Substitutions in a nanobody against an Asaia siderophore-interacting protein

The target was a siderophore-interacting protein from Asaia, or possibly one domain of it.

Target sequence: MGGPKASNIPHERLTSHLLIADDTGLPAIARTLEELSPEHSAVVVLDTQESDKTYPLTSRAWVDLFRCDRAAGQSLADLLRLVVLPATETLNVWIAAEIDTVRALRDHLVNEEAIPRNRIRAAGYWRRNTEAAGARVDD

Starting nanobody, numbered sequentially along the chain: DVQLVESGGGLVQPGGSLRLSCAASESDFSRYKMAWYRQGPGEQRELVAVITPVGLTYYADSVKGRFTISRDNAKNMVYLLMSNLRPEDTAVYYCNRRPNRPWGQGTQVTVSS

Here is the predicted structure of the unmutated complex.
């Protein structure tokens, strides 16, 4: 179990979700959204390419979606400063992104947004080899 | 106990413009991000735009280039200038600073020929 131990807080009290993804983590966040209860709410923050705007993001929960403006050079950290965050006492955070991005976002959320580390789950992916190799992954 | 009063809605033809206003009663209004949301008939509420205390903005893809959010911190006001309106913009529009806070009455915008 990597990352913070959200299990210290009963899951039924974590009714608000902040879900953050880049291209590498988009499918994981989409799956998480599909599993949320109708009584829950989610703020989804994405840094994905334009072609991914049609990627299905369905949920029974109330969802507010924010997308980075890549043409303007907006990073996930920049966008997070614009996002209206839920109250921390019911907040669950999930980050699914390239590993260096995960590290930077976790530090940002803890240091700038004062979110406890035990509220943040993260899945990190390696992109450099796959992107640079091309033939190994992106044929 | 917090009041958000939306106004400026109405009936307009496609391609028209409207300016919505949001009056907030909180004395510390200038410290909060403010957002506009909308809810069409039979639909869930969706985010339209956000503005930070220092004036940085975010827009949903469906309204980028057509809507402009602004604020006047001295007057505790947030505005939404809507241009090139389309029938799908028909909705009740709400302002709020957080999704879990009480909603105001909203203001109806109807785009119809």
């Amino acid at each position: 179990m990597g990352g913070p131990k959200a299990s210290n807080i009963p899951h039924e009290r974590l009714t608000s979700h902040l879900l953050i993804a880049d291209d590498t983590g988009l499918p994981a966040i989409a799956r998480t959204l599909e599993e949320l209860s109708p009584e829950h709410s989610a703020v989804v923050v994405l840094d994905t390419q334009e072609s991914d705007k049609t990627y299905p993001l369905t949920s029974r929960a109330w969802v507010d979606l924010f997308r980075c403006d890549r043409a303007a050079g907006q990073s996930l950290a920049d966008l997070l400063r614009l996002v209206v965050l839920p109250a921390t006492e019911t907040l669950n955070v999930w980050i699914a992104a390239e590993i260096d991005t995960v590290r930077a976002l976790r530090d940002h959320l803890v240091n700038e947004e004062a979110i406890p580390r035990n509220r943040i789950r993260a899945a990190g992916y390696w992109r450099r080899n796959t992107e640079a190799a091309g033939a190994r992954v992106d044929d | 106990d917090v009041q958000l009063v939306e106004s400026g809605g109405g009936l307009v033809q496609p391609g028209g413009s409207l300016r919505l206003s949001c009056a907030a009663s909180e004395s510390d209004f200038s410290r909060y991000k403010m957002a506009w949301y909308r809810q069409g008939p039979g639909e869930q509420r969706e985010l339209v735009a956000v503005i930070t205390p220092v004036g940085l903005t975010y827009y949903a893809d469906s309204v980028k280039g057509r809507f402009t959010i602004s604020r006047d911190n001295a007057k505790n006001m947030v505005y939404l200038l809507m241009s090139n309106l389309r029938p799908e913009d028909t909705a009740v529009y709400y302002c709020n600073r957080r999704p879990n806070r009480p909603w105001g009455q909203g203001t109806q915008v109807t785009v119809s020929s």

All structures here were computed, and the binding outcomes are predictions drawn from them, not measurements.

The first variant changed T to I at positions 52 and 57, both in the binder's CDR2. T52 had packed against target L82, which T57 only grazed. Against the starting design, which served as the template, the variant was predicted to bind more weakly. It had no reliable pose, so its contacts could not be read. Isoleucine is larger than threonine and lacks the hydroxyl, but either position could have been responsible.

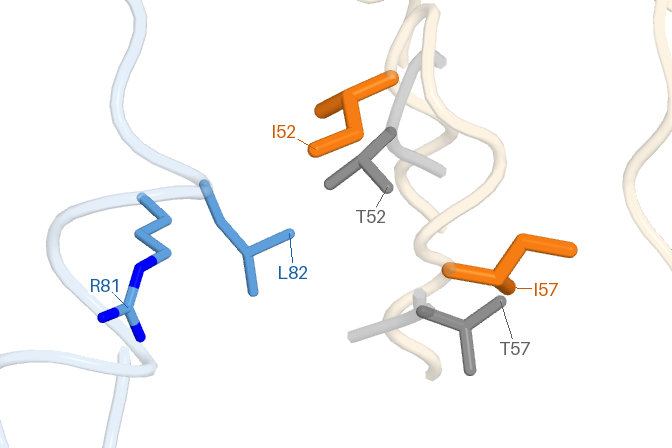
T to I at positions 52 and 57 near target R81 and L82, with old side chains in gray, new ones in orange and target residues in blue. The close-ups each come from a single predicted structure, whose polar contacts are dashed; some don't hold up in repeat predictions, and the text doesn't count them.

Next came Y to D at position 58, also in CDR2. The tyrosine had rested on target F66, L79 and L82 and hydrogen-bonded to the backbone of R67. Predicted affinity decreased relative to the template, and no dependable complex emerged. A short, charged aspartate is probably a poor substitute for an aromatic ring lying on hydrophobic side chains.

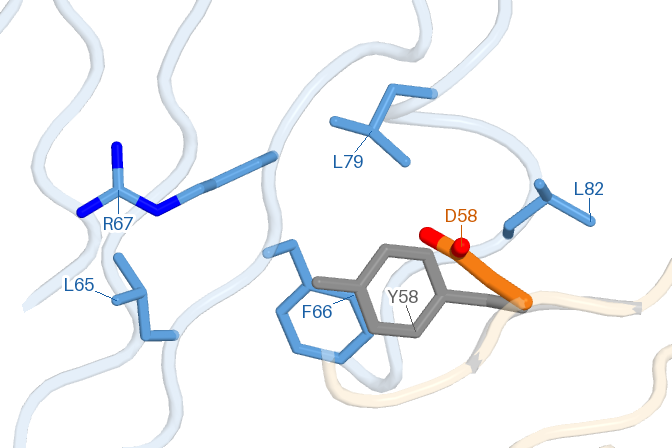
Y to D at position 58, overlaid on the template's pose near target F66, R67, L79 and L82.

The next variant combined K to W at position 33 with Y to L at position 58. K33, in CDR1, had hydrogen-bonded to the backbone of target R81 and V83 and packed against L82, V83 and V84, while Y58 covered the patch around F66. This binder was expected to bind less avidly than the template, and its placement was uncertain. Tryptophan lacks lysine's flexible reach and leucine lacks tyrosine's ring and hydroxyl, so either change may have mattered.

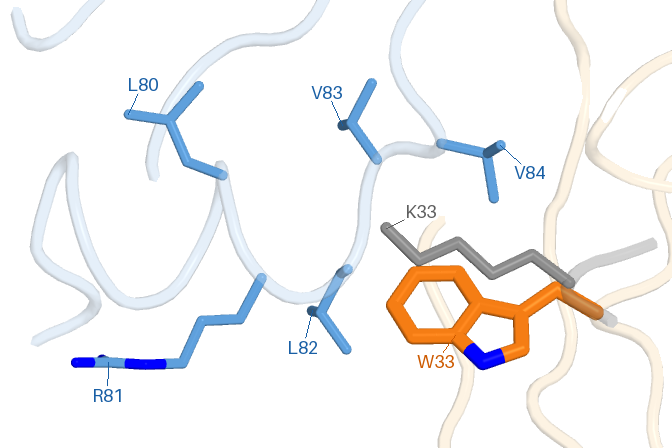
K to W at position 33, beside target R81, L82, V83 and V84.

Y to N at position 58 was then paired with N to G at position 100. Unlike the well-packed Y58, N100 in CDR3 had only brushed target S16, S41 and P86. The variant showed poorer predicted binding and no settled pose. Losing the ring was a plausible cause, although glycine may also have loosened CDR3.

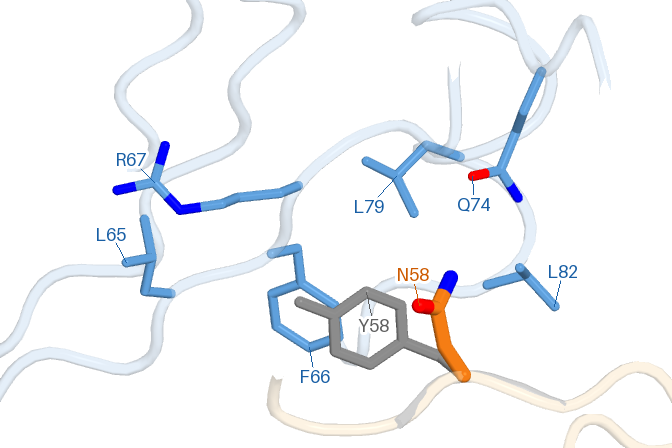
Y to N at position 58, overlaid on the template's pose near target F66, R67, L79 and L82.

K to V at position 33 was tested alone, replacing the lysine that reached the backbone of target R81 and V83. With valine swapped in, the nanobody ended up a weaker binder in the prediction, without a trustworthy pose. Valine's side chain cannot donate hydrogen bonds, which suggested that lysine's amino group mattered even among hydrophobic neighbors.

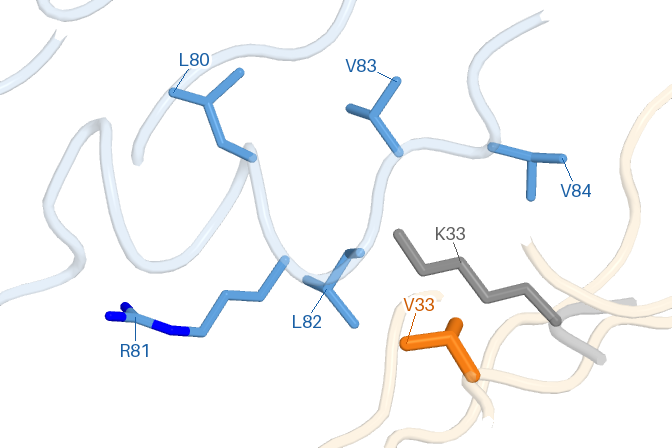
K to V at position 33, beside target R81, L82, V83 and V84.

Another variant carried L to I at position 56 and R to K at position 98. L56 had lightly touched target L82, and R98 had packed against V84. Compared with the template, it was predicted to bind more weakly. No reliable complex was obtained, and the old contacts did not explain why such conservative substitutions should be costly.

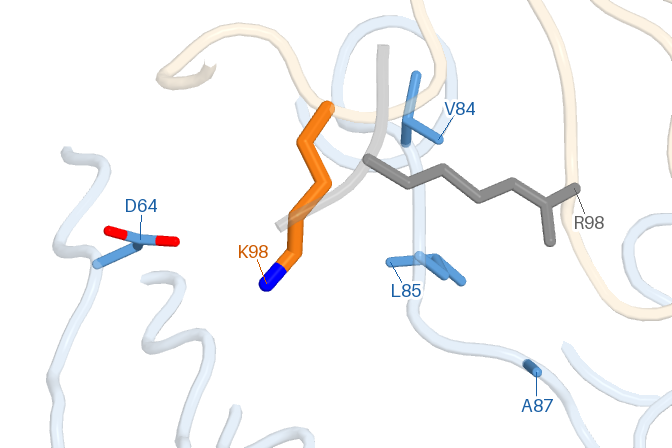
R to K at position 98, near target D64, V84, L85 and A87.

P to F at position 99 came together with N to T at position 100. P99 had made only glancing contact with target D64 and V84, as had N100 with S16, S41 and P86. Computed affinity fell below the template's, and the pose was unresolved. A bulky hydrophobic ring may have been ill suited to a spot beside the acidic D64, but its effect could not be separated from the threonine's.

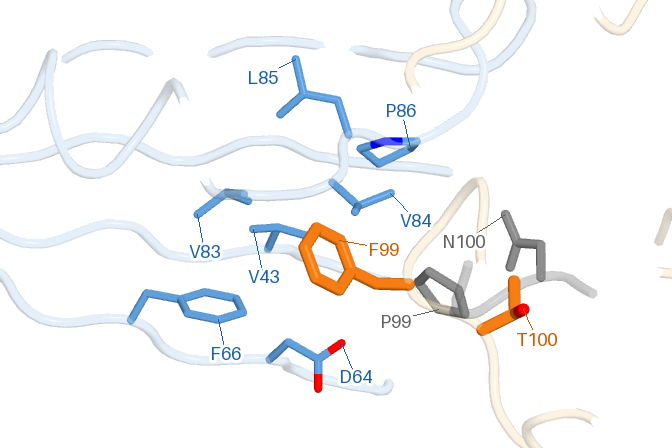
P to F at position 99 and N to T at position 100, near target D64, V84 and P86.

Y to K at position 58 put a positive charge in place of the ring on target F66, L79 and L82. This binder was expected to hold the target less avidly than the template, and it could not be placed with confidence. Since aspartate had also fared badly, the likely problem was loss of the tyrosine, whatever the sign of the new charge.

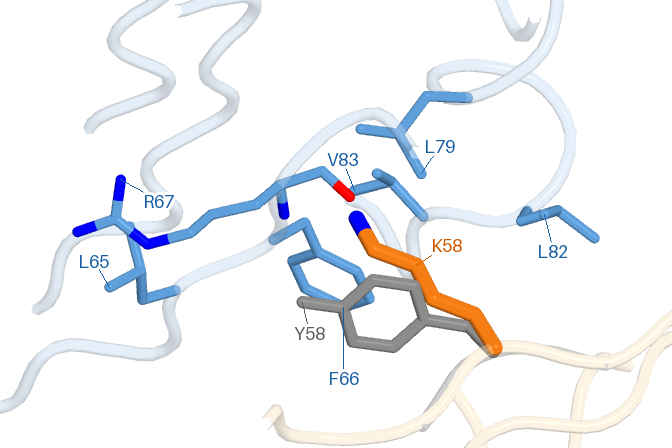
Y to K at position 58, overlaid on the template's pose near target F66, R67, L79 and L82.

The next variant changed T to V at position 52 and P to R at position 99. T52 had packed on target L82, and P99 had skimmed D64 and V84. The variant showed better predicted binding and became the template. V52 kept the L82 contact. R99 formed a salt bridge with target D64, hydrogen-bonded to the backbone of A42 and packed against V43, W62 and D64.

Elsewhere, binder K33 gained a hydrogen bond to the L80 backbone and a salt bridge with E113, and N100 settled against P86. Meanwhile K33 lost its packing on L82, V50 its packing on F66, and Y58 its bond to R67. Arginine plausibly suited this site because its long stem could lie on the target's strands while its tip paired with an acid. Valine, however, offered L82 a fully nonpolar partner of threonine's shape, and neither substitution was tested alone.

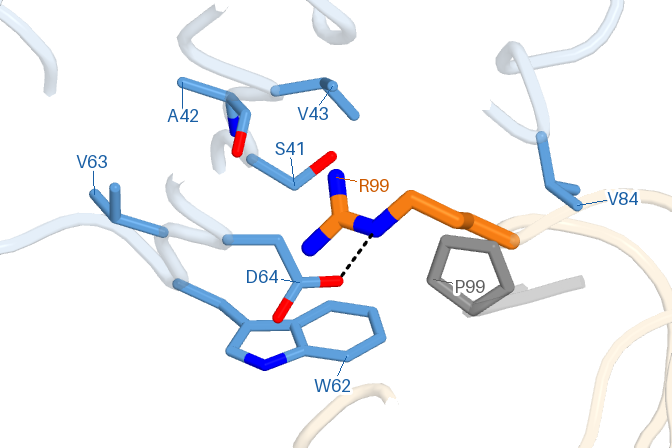
P to R at position 99, near target A42, V43, W62 and D64.

On this template, Y to E at position 58 replaced a tyrosine that packed against target F66 and L82. With glutamate swapped in, the nanobody was predicted to be a far weaker binder, and it had no credible pose. Though longer than aspartate, glutamate presumably posed the same problem, offering a carboxylate to a greasy surface.

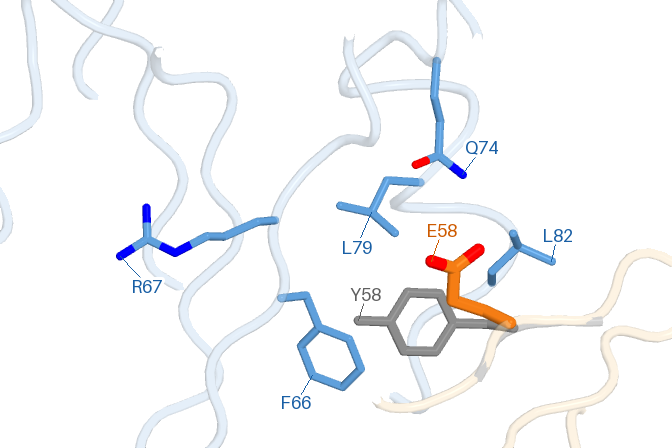
Y to E at position 58, overlaid on the template's pose near target F66, L79 and L82.

R to K at position 98 was then tried alone. In this template, R98 hydrogen-bonded to the backbone of target L85. Variant and template were predicted to bind about the same, and arginine was retained. K98 made only faint contact with V84, L85, P86 and A87, so the hydrogen bond appeared dispensable. This hinted that L to I at position 56 had been the trouble in the earlier pair, though the template had since changed.

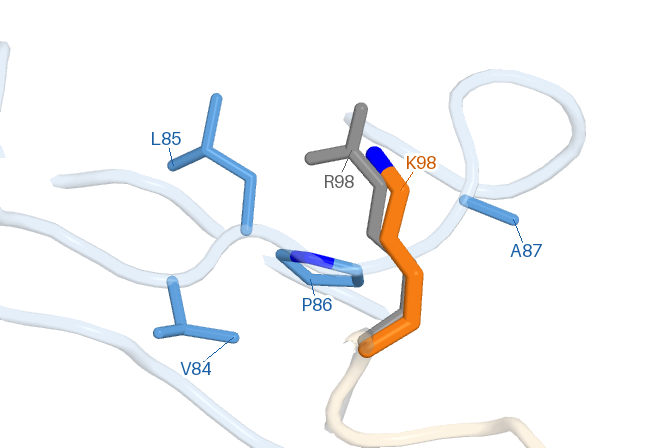
R to K at position 98, beside target V84, L85, P86 and A87.

Next was N to E at position 100. By now the asparagine hydrogen-bonded to target S16, T90 and the backbone of A87, and packed against P86 and A87. Predicted affinity increased, and this variant became the template. Yet E100 only grazed A87, and binder R98 lost its bond to L85. Binder L47, in the framework, gained a backbone hydrogen bond to target D64. The local contacts did not explain the gain, which may have come from a shift in how the nanobody sat.

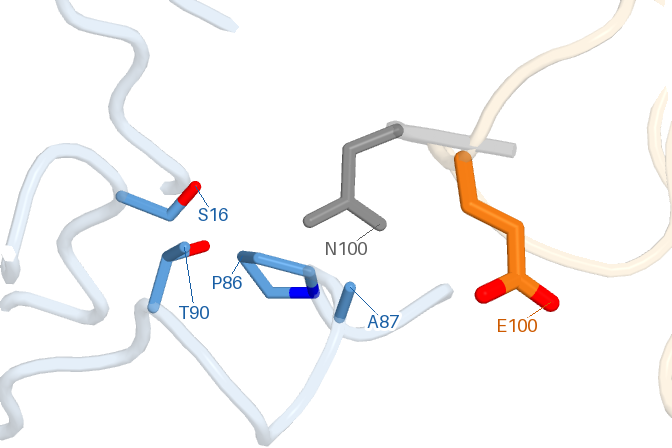
N to E at position 100, near target S16, P86, A87 and T90.

Y to R at position 58 was combined with R to P at position 99, restoring the original proline. Y58 had packed on target F66, L79 and L82. R99 had packed on V43 and W62, hydrogen-bonded to the W62 backbone and formed the salt bridge with D64. This binder was expected to bind far less avidly than the template, and no convincing pose was found. It probably suffered from losing two anchors at once, though their shares were unknown.

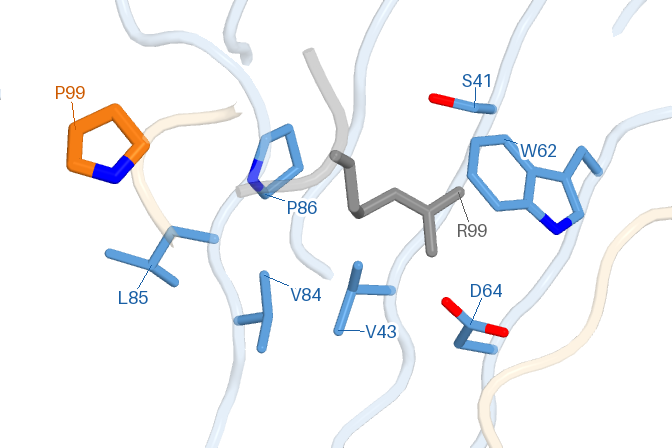
R to P at position 99, overlaid on the template's pose near target V43, W62 and D64.

R to G at position 101 altered a CDR3 residue that had no stable contact with the target. The variant showed better predicted binding and became the template. G101 made no stable contact either. Neighboring E100 now packed against target A87, while binder R99 lost its hydrogen bond to W62 and binder W103 lost its packing there. The benefit was presumably indirect, perhaps through glycine's backbone freedom or the removal of a positive charge.

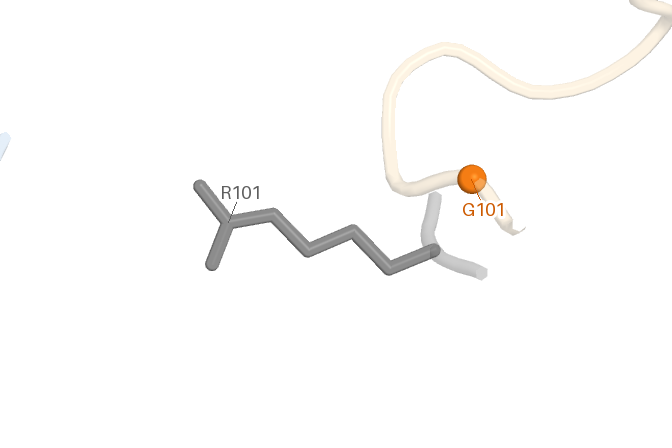
R to G at position 101, with no target residue close enough to be drawn.

K to L at position 33 was paired with E to Y at position 100. K33 had hydrogen-bonded to the backbone of target R81 and V83 and packed on V83, while E100 had packed on A87 and hydrogen-bonded to its backbone. With both swapped in, the nanobody ended up a much weaker binder in the prediction. L33 merely packed on V84, and Y100 found no lasting contact. Binder V50 lost its packing on V84, and R99 traded packing on P86 for packing on D64. The lost hydrogen bonds were a likely cause, consistent with the valine result at position 33, but position 100 may have contributed too.

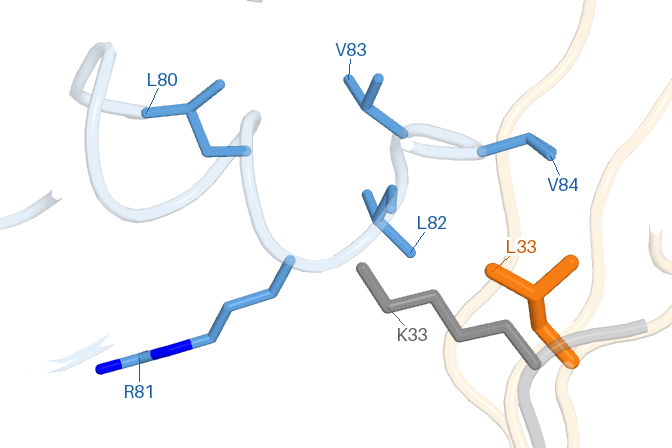
K to L at position 33, beside target R81, L82, V83 and V84.

L to G at position 56 removed a side chain that had only brushed target L82. The variant was predicted to bind about as tightly as the template, so leucine stayed. G56 still grazed L82, suggesting that the leucine side chain added little at this edge.

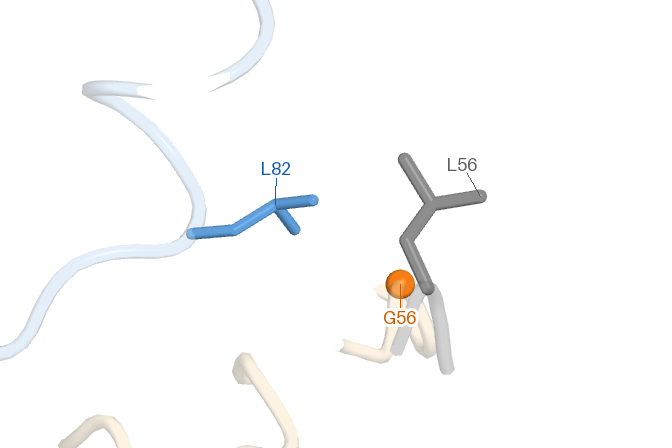
L to G at position 56, beside target L82.

The best design overall carried T to V at position 52, P to R at position 99, N to E at position 100 and R to G at position 101. It was predicted to bind far better than the starting nanobody, and its interface was modeled with confidence.

Final sequence: DVQLVESGGGLVQPGGSLRLSCAASESDFSRYKMAWYRQGPGEQRELVAVIVPVGLTYYADSVKGRFTISRDNAKNMVYLLMSNLRPEDTAVYYCNRRREGPWGQGTQVTVSS

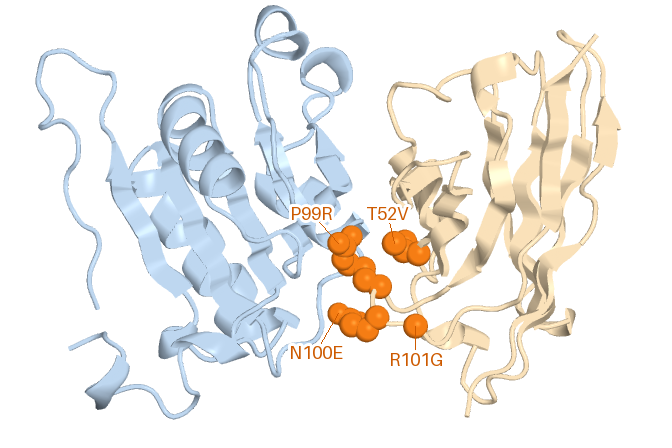
The final complex, with the target in pale blue, the binder in pale orange and side chains that differ from the start as orange spheres.

The predictions favored a binder that covered the target's hydrophobic patch at F66, L79 and L82 while making polar contacts around it. Binder Y58 packed on that patch and, in the final model, hydrogen-bonded to the backbone of L65 and R67. Small nonpolar side chains flanked it, with V50 on target F66 and V84 and V52 on L82. Lysine was favored at position 33, where it reached the backbone of R81 and V83. The best designs had arginine at position 99, pairing with target D64 and lying on V43, W62 and P86, although it arrived together with V52. Glutamate at position 100, beside target A87, and glycine at position 101 were also favored, for less certain reasons.

The framework supplied further contacts that were never varied: binder Y37, Q44 and R45 on target W62, L47 on D64 and F66, and D61 in a salt bridge with K53. Glycine at position 56 and lysine at position 98 were each tolerated alone. The predictions argued most clearly against replacing Y58, particularly with a charged residue, and against trading K33 for a hydrophobic side chain.